Designing a minibinder against a Fusobacterium YwqK family antitoxin

The starting design is a 73-residue, three-helix minibinder against a YwqK family antitoxin from Fusobacterium. Its first helix lies along a helix near the target's C-terminus, its second sits between that helix and the target's strands, and its third reaches over strands and charged loops.

Target sequence: MKIKKISFLLVLLFSFNLFGANSKNILNSSKLNVSKKSVLNGPVKTYYKNGKIKSKEYYTGNKKTGIWQYYHENGKIKTEVMFNALSKNEEAIVKTYDEKGVIISSGKVVNGEMVDVWTYYDEMGRKLNTYDMTKGIIMTYSEKGKVILQVSEKALLNRLEEIMMEVNNDRARANEEKN

Starting design: MNEEEKEIFREFIEKIEAAIEEGDTEEAILMFLVLAYVVRKEFPDDEEAAKELRKLANRVRKSYDEKQNKKLN

Predicted complex (target, then binder):
Amino acid sequence: MKIKKISFLLVLLFSFNLFGANSKNILNSSKLNVSKKSVLNGPVKTYYKNGKIKSKEYYTGNKKTGIWQYYHENGKIKTEVMFNALSKNEEAIVKTYDEKGVIISSGKVVNGEMVDVWTYYDEMGRKLNTYDMTKGIIMTYSEKGKVILQVSEKALLNRLEEIMMEVNNDRARANEEKN
Amino acid sequence: MNEEEKEIFREFIEKIEAAIEEGDTEEAILMFLVLAYVVRKEFPDDEEAAKELRKLANRVRKSYDEKQNKKLN
Repeated sequence: MKIKKISFLLVLLFSFNLFGANSKNILNSSKLNVSKKSVLNGPVKTYYKNGKIKSKEYYTGNKKTGIWQYYHENGKIKTEVMFNALSKNEEAIVKTYDEKGVIISSGKVVNGEMVDVWTYYDEMGRKLNTYDMTKGIIMTYSEKGKVILQVSEKALLNRLEEIMMEVNNDRARANEEKN
Repeated sequence: MNEEEKEIFREFIEKIEAAIEEGDTEEAILMFLVLAYVVRKEFPDDEEAAKELRKLANRVRKSYDEKQNKKLN
């Protein structure tokens, strides 16, 4: 049982790492598409195929500056990246929003890495979870803001392993029954 | 997410929903955190997964609050 859980978890982690990216990818991928045009002519903008604005990115020299904005197709803000002009590192506060304009997440990125405490919000914009990236501690809050569960990242990964073993066993049984 | 990952995601959600139906609200919260951890770390740009997580979060917290209210009454 644990051997199957470990093997499945490793496969899952390898598969996910190829596609796992959030604000870190925004910081890194925009670096590849930076043109000197933004340095000379103000913000760099992109657009959806329907002509609506998709992104605004700002540079001073070759340094990422200001507040970068990425939009949903409905014109509402999807992601906002506020760069710290005083930092020698690529440091930014990142906020994400749903299509209704309700905040989904907020936190800090430094040199492409999520750092400090990241906060995730429910559909009403209330604090739902915090993830302390330094301590590896995750908390869930009630609708009134009280902590109702605190777990370590290690405990979550152990539980993930157990759950994935259960899922894999169920899938194996279902496939045998189709014979 | 590819189709296999979506299928696993759905099965994970079904386990959380079963815990809610059984009244095991602390286990439902724990399993929700596990799923959220995976989605947020490995699929941060998957908008549909994020929407499903937030719907599920509402159900999990409501189930917990209802259980706490019963203990008080």

All structures and outcomes here are computed predictions of the interface, not measurements. Each trial alters the best design so far. Mutated residues always belong to the binder, and the partners they touch belong to the target.

Problem 1. Binder Phe12 rests on target Ile163, while Arg54 forms a salt bridge with Asp98 and a hydrogen bond with the Asp122 backbone. With asparagine in place of Phe12 and serine in place of Arg54, does the design retain less predicted affinity?

Solution. Yes, far less, and no reliable placement on the target emerges. Losing a hydrophobic contact, a charged anchor or both could be responsible.

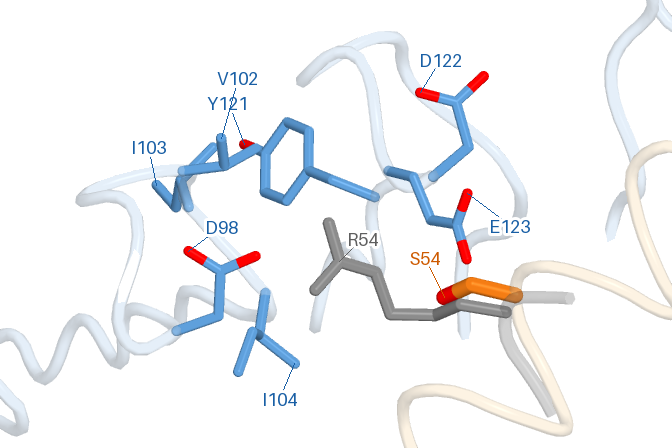
Serine (orange) in place of Arg54 (gray), with target Asp98, Asp122 and Glu123 in blue. Throughout, dashed lines are the polar contacts of just the one model drawn; the discussion ignores those that don't recur across predictions.

Problem 2. Binder Arg61 pairs with target Asp122 and hydrogen-bonds to the backbone of Tyr141 and Ser142. In which direction do glutamate in place of Arg61 and tryptophan in place of Phe12, over Ile163, push predicted binding?

Solution. Steeply downward. The modelled complex is too uncertain to show whether the bulkier ring or the reversed charge is at fault.

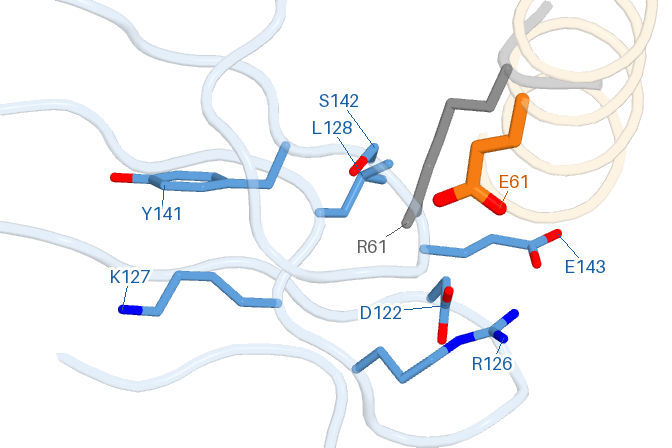
Glutamate in place of Arg61, with target Asp122, Arg126 and Glu143.

Problem 3. Binder Lys15 forms salt bridges with target Glu166 and Asp170, as Lys51 does with Glu99. Quick check on serine in place of Lys15 and arginine in place of Lys51: predicted gain, loss or wash?

Solution. Loss. The binder shifts, Ser15 meets target Met1, and Arg51 only grazes Glu99 and Glu123. The first helix also loses its salt bridges to target Arg171, so weaker charge pairing is a likely cause.

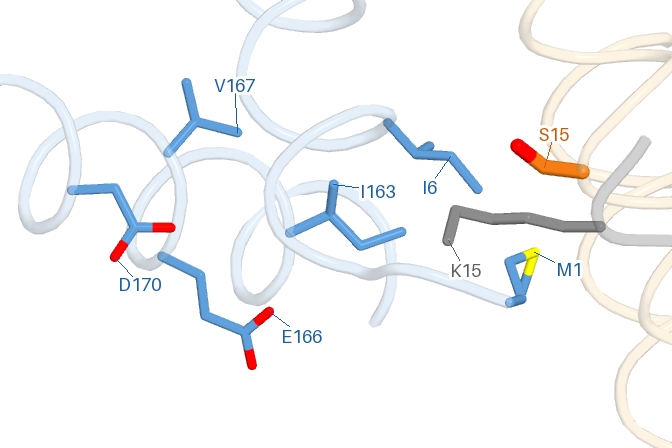
Serine in place of Lys15, with target Met1, Glu166 and Asp170.

Problem 4. Binder Glu42 brushes target Leu13 and Phe16. With proline in place of Glu42 and glycine in place of Lys51, the partner of Glu99, is less affinity expected?

Solution. Yes, much less. The binder moves, bringing Pro42 against target Met114 and Trp118, while Gly51 scarcely reaches Glu123. Proline and glycine both tend to destabilize helices, which may explain the drop.

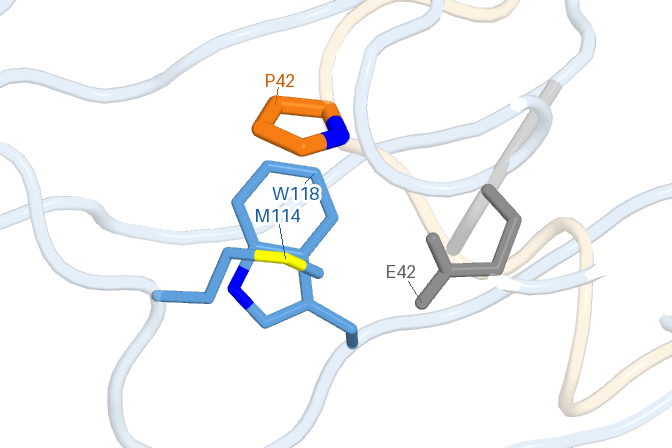
Proline in place of Glu42, with target Met114 and Trp118 and the old binder overlaid on the new pose.

Problem 5. Binder Pro44, in a loop, lightly touches target Asn22, much as Glu42 touches Leu13 and Phe16. Which way do phenylalanine in place of Glu42 and tyrosine in place of Pro44 push computed binding?

Solution. Nowhere; it stays about level. Phe42 leans on target Phe19, and Tyr44 hydrogen-bonds to the Asn22 backbone, but these peripheral contacts apparently add little. The starting design remains the best so far.

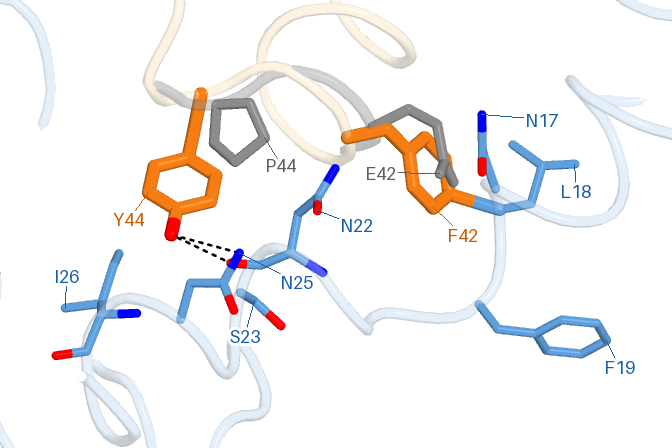
Phenylalanine in place of Glu42 and tyrosine in place of Pro44, with target Phe19 and Asn22.

Problem 6. Binder Glu11 lies on target Val167 and pairs with Arg171, while Arg40 lies on Tyr120 and hydrogen-bonds to Asn129. Leucine in place of Glu11, tyrosine in place of Arg40: predicted gain, loss or wash?

Solution. Gain, and both mutations carry forward. Leu11 gives up the salt bridge but still covers Val167 and Arg171. Tyr40 keeps the hydrogen bond and packs against both Tyr120 and Asn129. A ring with a polar tip plausibly suits this mixed surface, though either mutation could supply the benefit.

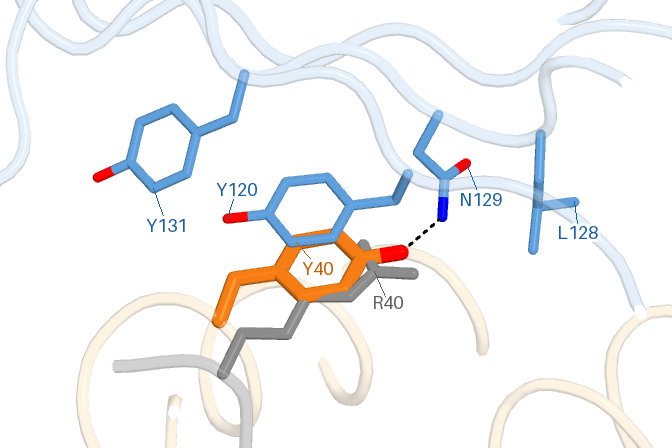
Tyrosine in place of Arg40, with target Tyr120, Asn129 and Tyr131.

Problem 7. Binder Tyr37 sits among target Tyr131, Leu156 and Leu157 and hydrogen-bonds to Glu153; Ala50 has no lasting contact. With phenylalanine in place of both Tyr37 and Ala50, does the design retain less predicted affinity?

Solution. No, it holds more, and it becomes the best design so far. Phe37 loses the hydrogen bond but keeps its neighbours and adds Ile138, while Phe50 reaches Ile104 and Tyr120. Together they probably bury more hydrophobic surface.

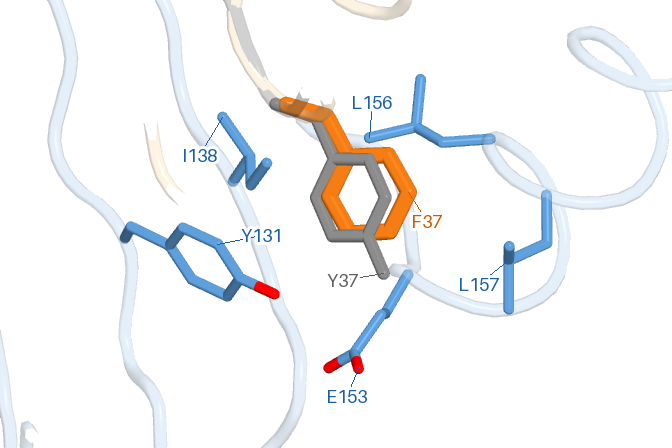
Phenylalanine in place of Tyr37, with target Tyr131, Ile138, Glu153, Leu156 and Leu157.

Problem 8. Binder Leu33 touches target Thr140 and Leu149, and Arg61 holds Asp122 and several backbone groups. In which direction do aspartate in place of Leu33 and glutamate in place of Arg61 push modelled binding?

Solution. It stays roughly put, and neither is kept. Asp33 hydrogen-bonds to Asn129 and Thr140. Glu61 pairs with Arg126 but sits near the negative Asp122 and Glu143, so gains may offset losses. This tolerance hints that tryptophan was the trouble in trial 2, although the surrounding design differs.

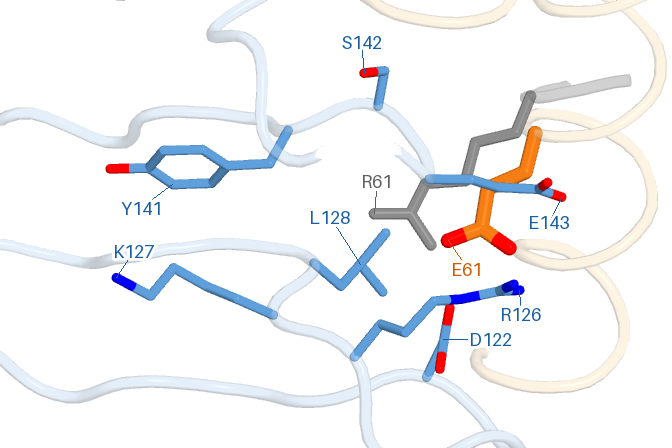
Glutamate in place of Arg61, with target Asp122, Arg126 and Glu143.

Problem 9. Binder Phe37 fills the space around target Tyr131, Ile138 and Leu156, and Arg61 pairs with Asp122. Methionine in place of Phe37, serine in place of Arg61: computed gain, loss or wash?

Solution. Wash. Met37 reaches the same residues as the ring, suggesting that a flexible hydrophobic chain can serve here. Ser61 merely skims Glu143, so the arginine seems dispensable despite its many contacts.

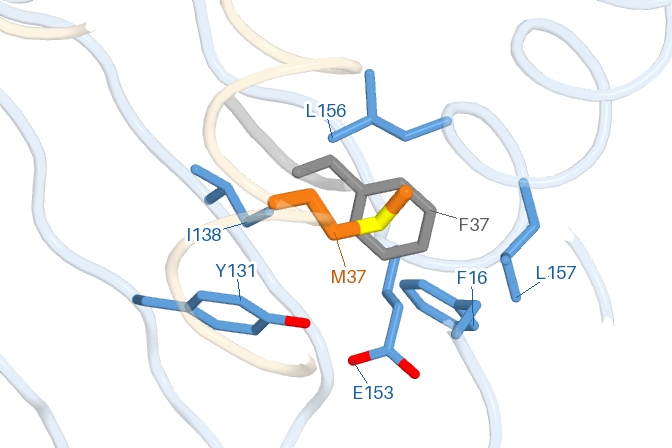
Methionine in place of Phe37, with target Tyr131, Ile138 and Leu156.

Problem 10. Binder Val34 nestles among target Leu156, Arg159, Leu160 and Ile163. Arg54 holds Asp98 and the backbone of Ile103, Tyr121 and Asp122. With lysine in place of both Val34 and Arg54, is less affinity expected?

Solution. Yes, far less, with no dependable model of the complex. Lys34 would put a charge in a largely hydrophobic patch, and Lys54 lacks arginine's spread of hydrogen-bond donors. Either could matter.

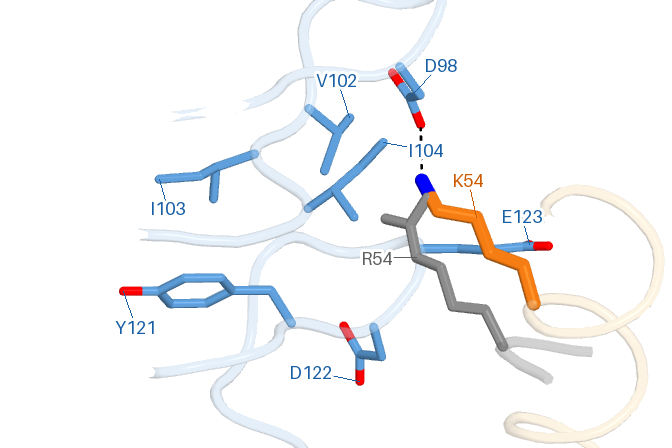
Lysine in place of Arg54, with target Asp98, Ile103, Tyr121 and Asp122.

Problem 11. Binder Leu30 rests on target Arg159, and Leu33 on Thr140 and Leu149. Which way do isoleucine in place of Leu30 and alanine in place of Leu33 push predicted binding?

Solution. Neither way, to speak of. Both new side chains make only glancing contacts, which suggests that neither leucine is essential.

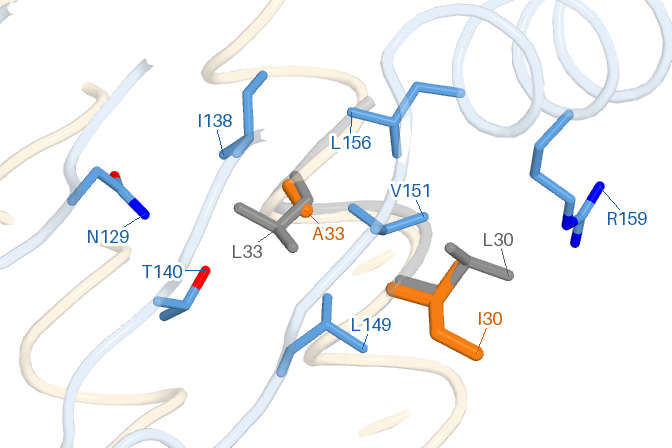
Isoleucine in place of Leu30 and alanine in place of Leu33, with target Thr140, Leu149 and Arg159.

Problem 12. Binder Glu27 forms a salt bridge with target Arg159, while loop residue Asp45 has no regular partner. Methionine in place of Glu27, serine in place of Asp45: predicted gain, loss or wash?

Solution. Wash. Met27 lies against Arg159, perhaps making up for the salt bridge, and Ser45 finds no partner either.

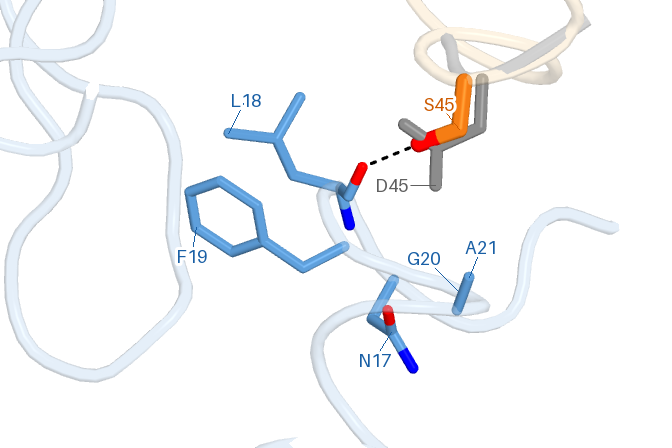
Serine in place of Asp45, with target Asn17, Leu18 and Phe19.

Problem 13. Binder Tyr40 contacts target Tyr120, Asn129 and Tyr131, and loop residue Phe43 grazes Leu13. With serine in place of Tyr40 and isoleucine in place of Phe43, does the design retain less computed affinity?

Solution. Yes, much less. Ser40 only brushes target Phe16, Asn17 and Leu18, Ile43 makes no stable contact, and binder Leu33 and Phe37 lose some packing. Serine is probably too short to stand in for tyrosine, though the loop mutation may contribute.

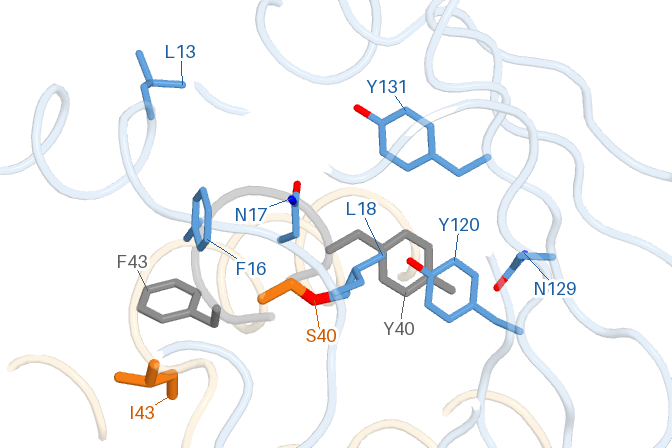
Serine in place of Tyr40 and isoleucine in place of Phe43, with target Leu13, Tyr120 and Asn129.

Problem 14. Binder Tyr40 hydrogen-bonds to target Asn129, and Glu47 forms a salt bridge with Lys78. In which direction do phenylalanine in place of Tyr40 and alanine in place of Glu47 push predicted binding?

Solution. Downward. Phe40 preserves the ring's packing but has no hydroxyl for the hydrogen bond, and Ala47 loses Lys78. One or both polar links seem to count.

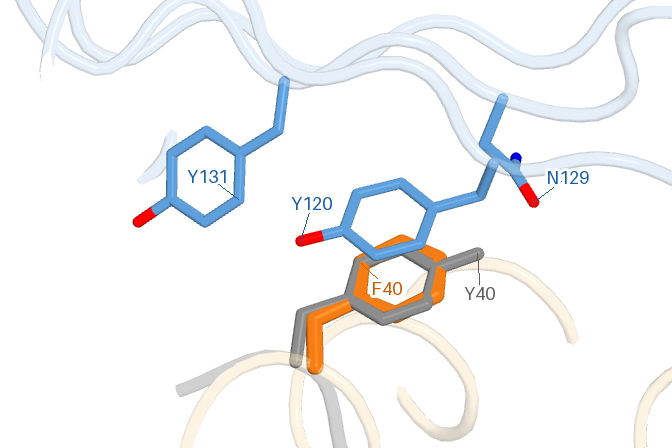
Phenylalanine in place of Tyr40, with target Tyr120, Asn129 and Tyr131.

Problem 15. Binder Leu30 lies against target Arg159, and Asp45 has no settled contact. Methionine in place of Leu30, asparagine in place of Asp45: modelled gain, loss or wash?

Solution. Wash. Met30 keeps Arg159 and adds Val151, while Asn45 skims target Asn25 and Ile26. Both positions again appear tolerant.

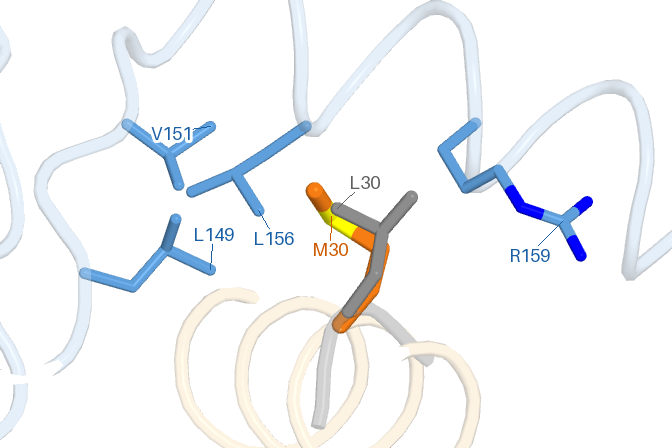
Methionine in place of Leu30, with target Val151 and Arg159.

Problem 16. Binder Tyr40 and Phe50 both press on target Tyr120, with Tyr40 also bonded to Asn129 and Phe50 touching Ile104. With lysine in place of Tyr40 and asparagine in place of Phe50, is less affinity expected?

Solution. Yes, far less. Lys40 keeps only Tyr120, Asn50 has no persistent contact, and binder Arg54 loses its bond to the Ile103 backbone. Removing both rings likely loosens the fit against the target's strands.

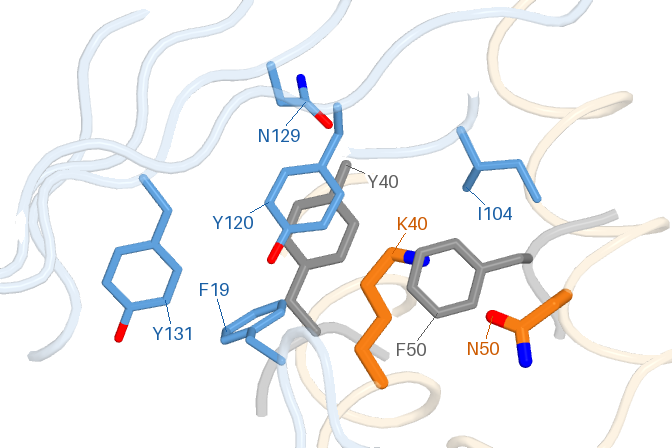
Lysine in place of Tyr40 and asparagine in place of Phe50, with target Ile104, Tyr120 and Asn129.

Problem 17. Binder Tyr40 hydrogen-bonds to target Asn129, and Asn58 to Glu123. Which way do phenylalanine in place of Tyr40 and tyrosine in place of Asn58 push computed binding?

Solution. Sharply downward. Both hydrogen bonds vanish, Phe40 holds only Tyr120, and Tyr58 hardly reaches Glu143. Binder Phe32 and Phe50 also lose packing. The fall exceeds that of trial 14, which shares Phe40, so the bulky Tyr58 may add a cost of its own.

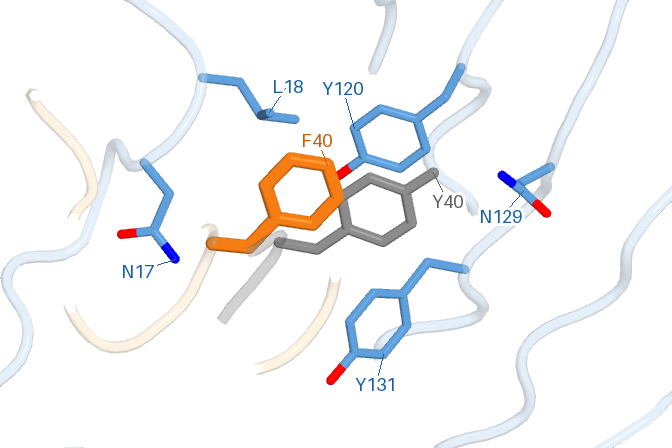
Phenylalanine in place of Tyr40, with target Tyr120, Asn129 and Tyr131.

Problem 18. Binder Lys15 pairs with target Glu166 and Asp170, while Arg54 holds Asp98 and nearby backbone. Methionine in place of both Lys15 and Arg54: predicted gain, loss or wash?

Solution. A large loss. Met15 settles on Ile163, and Met54 on Asp122, Glu123 and Leu128, without the salt bridges or hydrogen bonds. Packing apparently cannot replace these at one or both acidic sites.

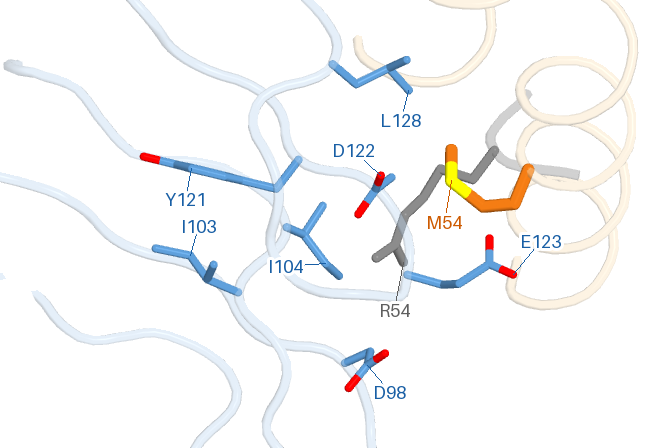
Methionine in place of Arg54, with target Asp98, Asp122, Glu123 and Leu128.

The best design overall comes from trial 7, with leucine in place of Glu11, tyrosine in place of Arg40, and phenylalanine in place of both Tyr37 and Ala50. It is predicted to bind far better than the start, and its interface is modelled with confidence.

Final design: MNEEEKEIFRLFIEKIEAAIEEGDTEEAILMFLVLAFVVYKEFPDDEEAFKELRKLANRVRKSYDEKQNKKLN

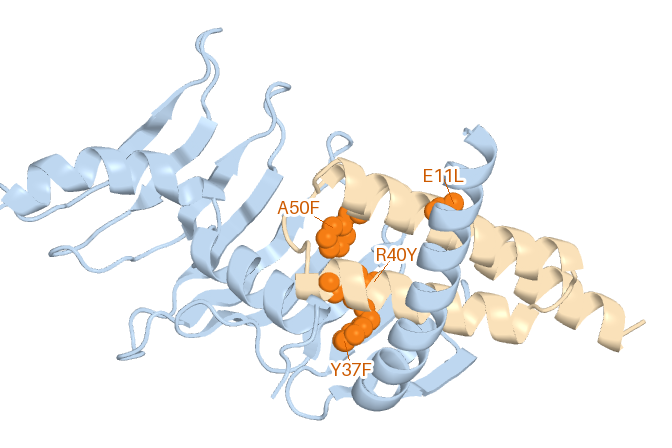
The final complex, with the target pale blue, the binder pale orange and the mutated side chains as orange spheres.

Because mutations come in pairs, single-position preferences are inferences. Along the target's helix, the predictions favor hydrophobic binder residues: Leu11, Phe12, Val34, and phenylalanine or methionine at 37. Over the strands they favor Tyr40 and Phe50 against target Tyr120, with the Tyr40 hydroxyl available to target Asn129. They also favor keeping the polar links from binder Lys15 to target Glu166 and Asp170, from Arg54 to Asp98 and nearby backbone, and possibly from Glu47 to Lys78 and Asn58 to Glu123.

Binder positions 27, 30, 33, 44, 45 and 61 appear to allow more freedom. The predictions argue against polar or oversized residues at 12, a charge at 34, replacing Lys15, Tyr40 or Arg54, and putting proline and glycine into the helices.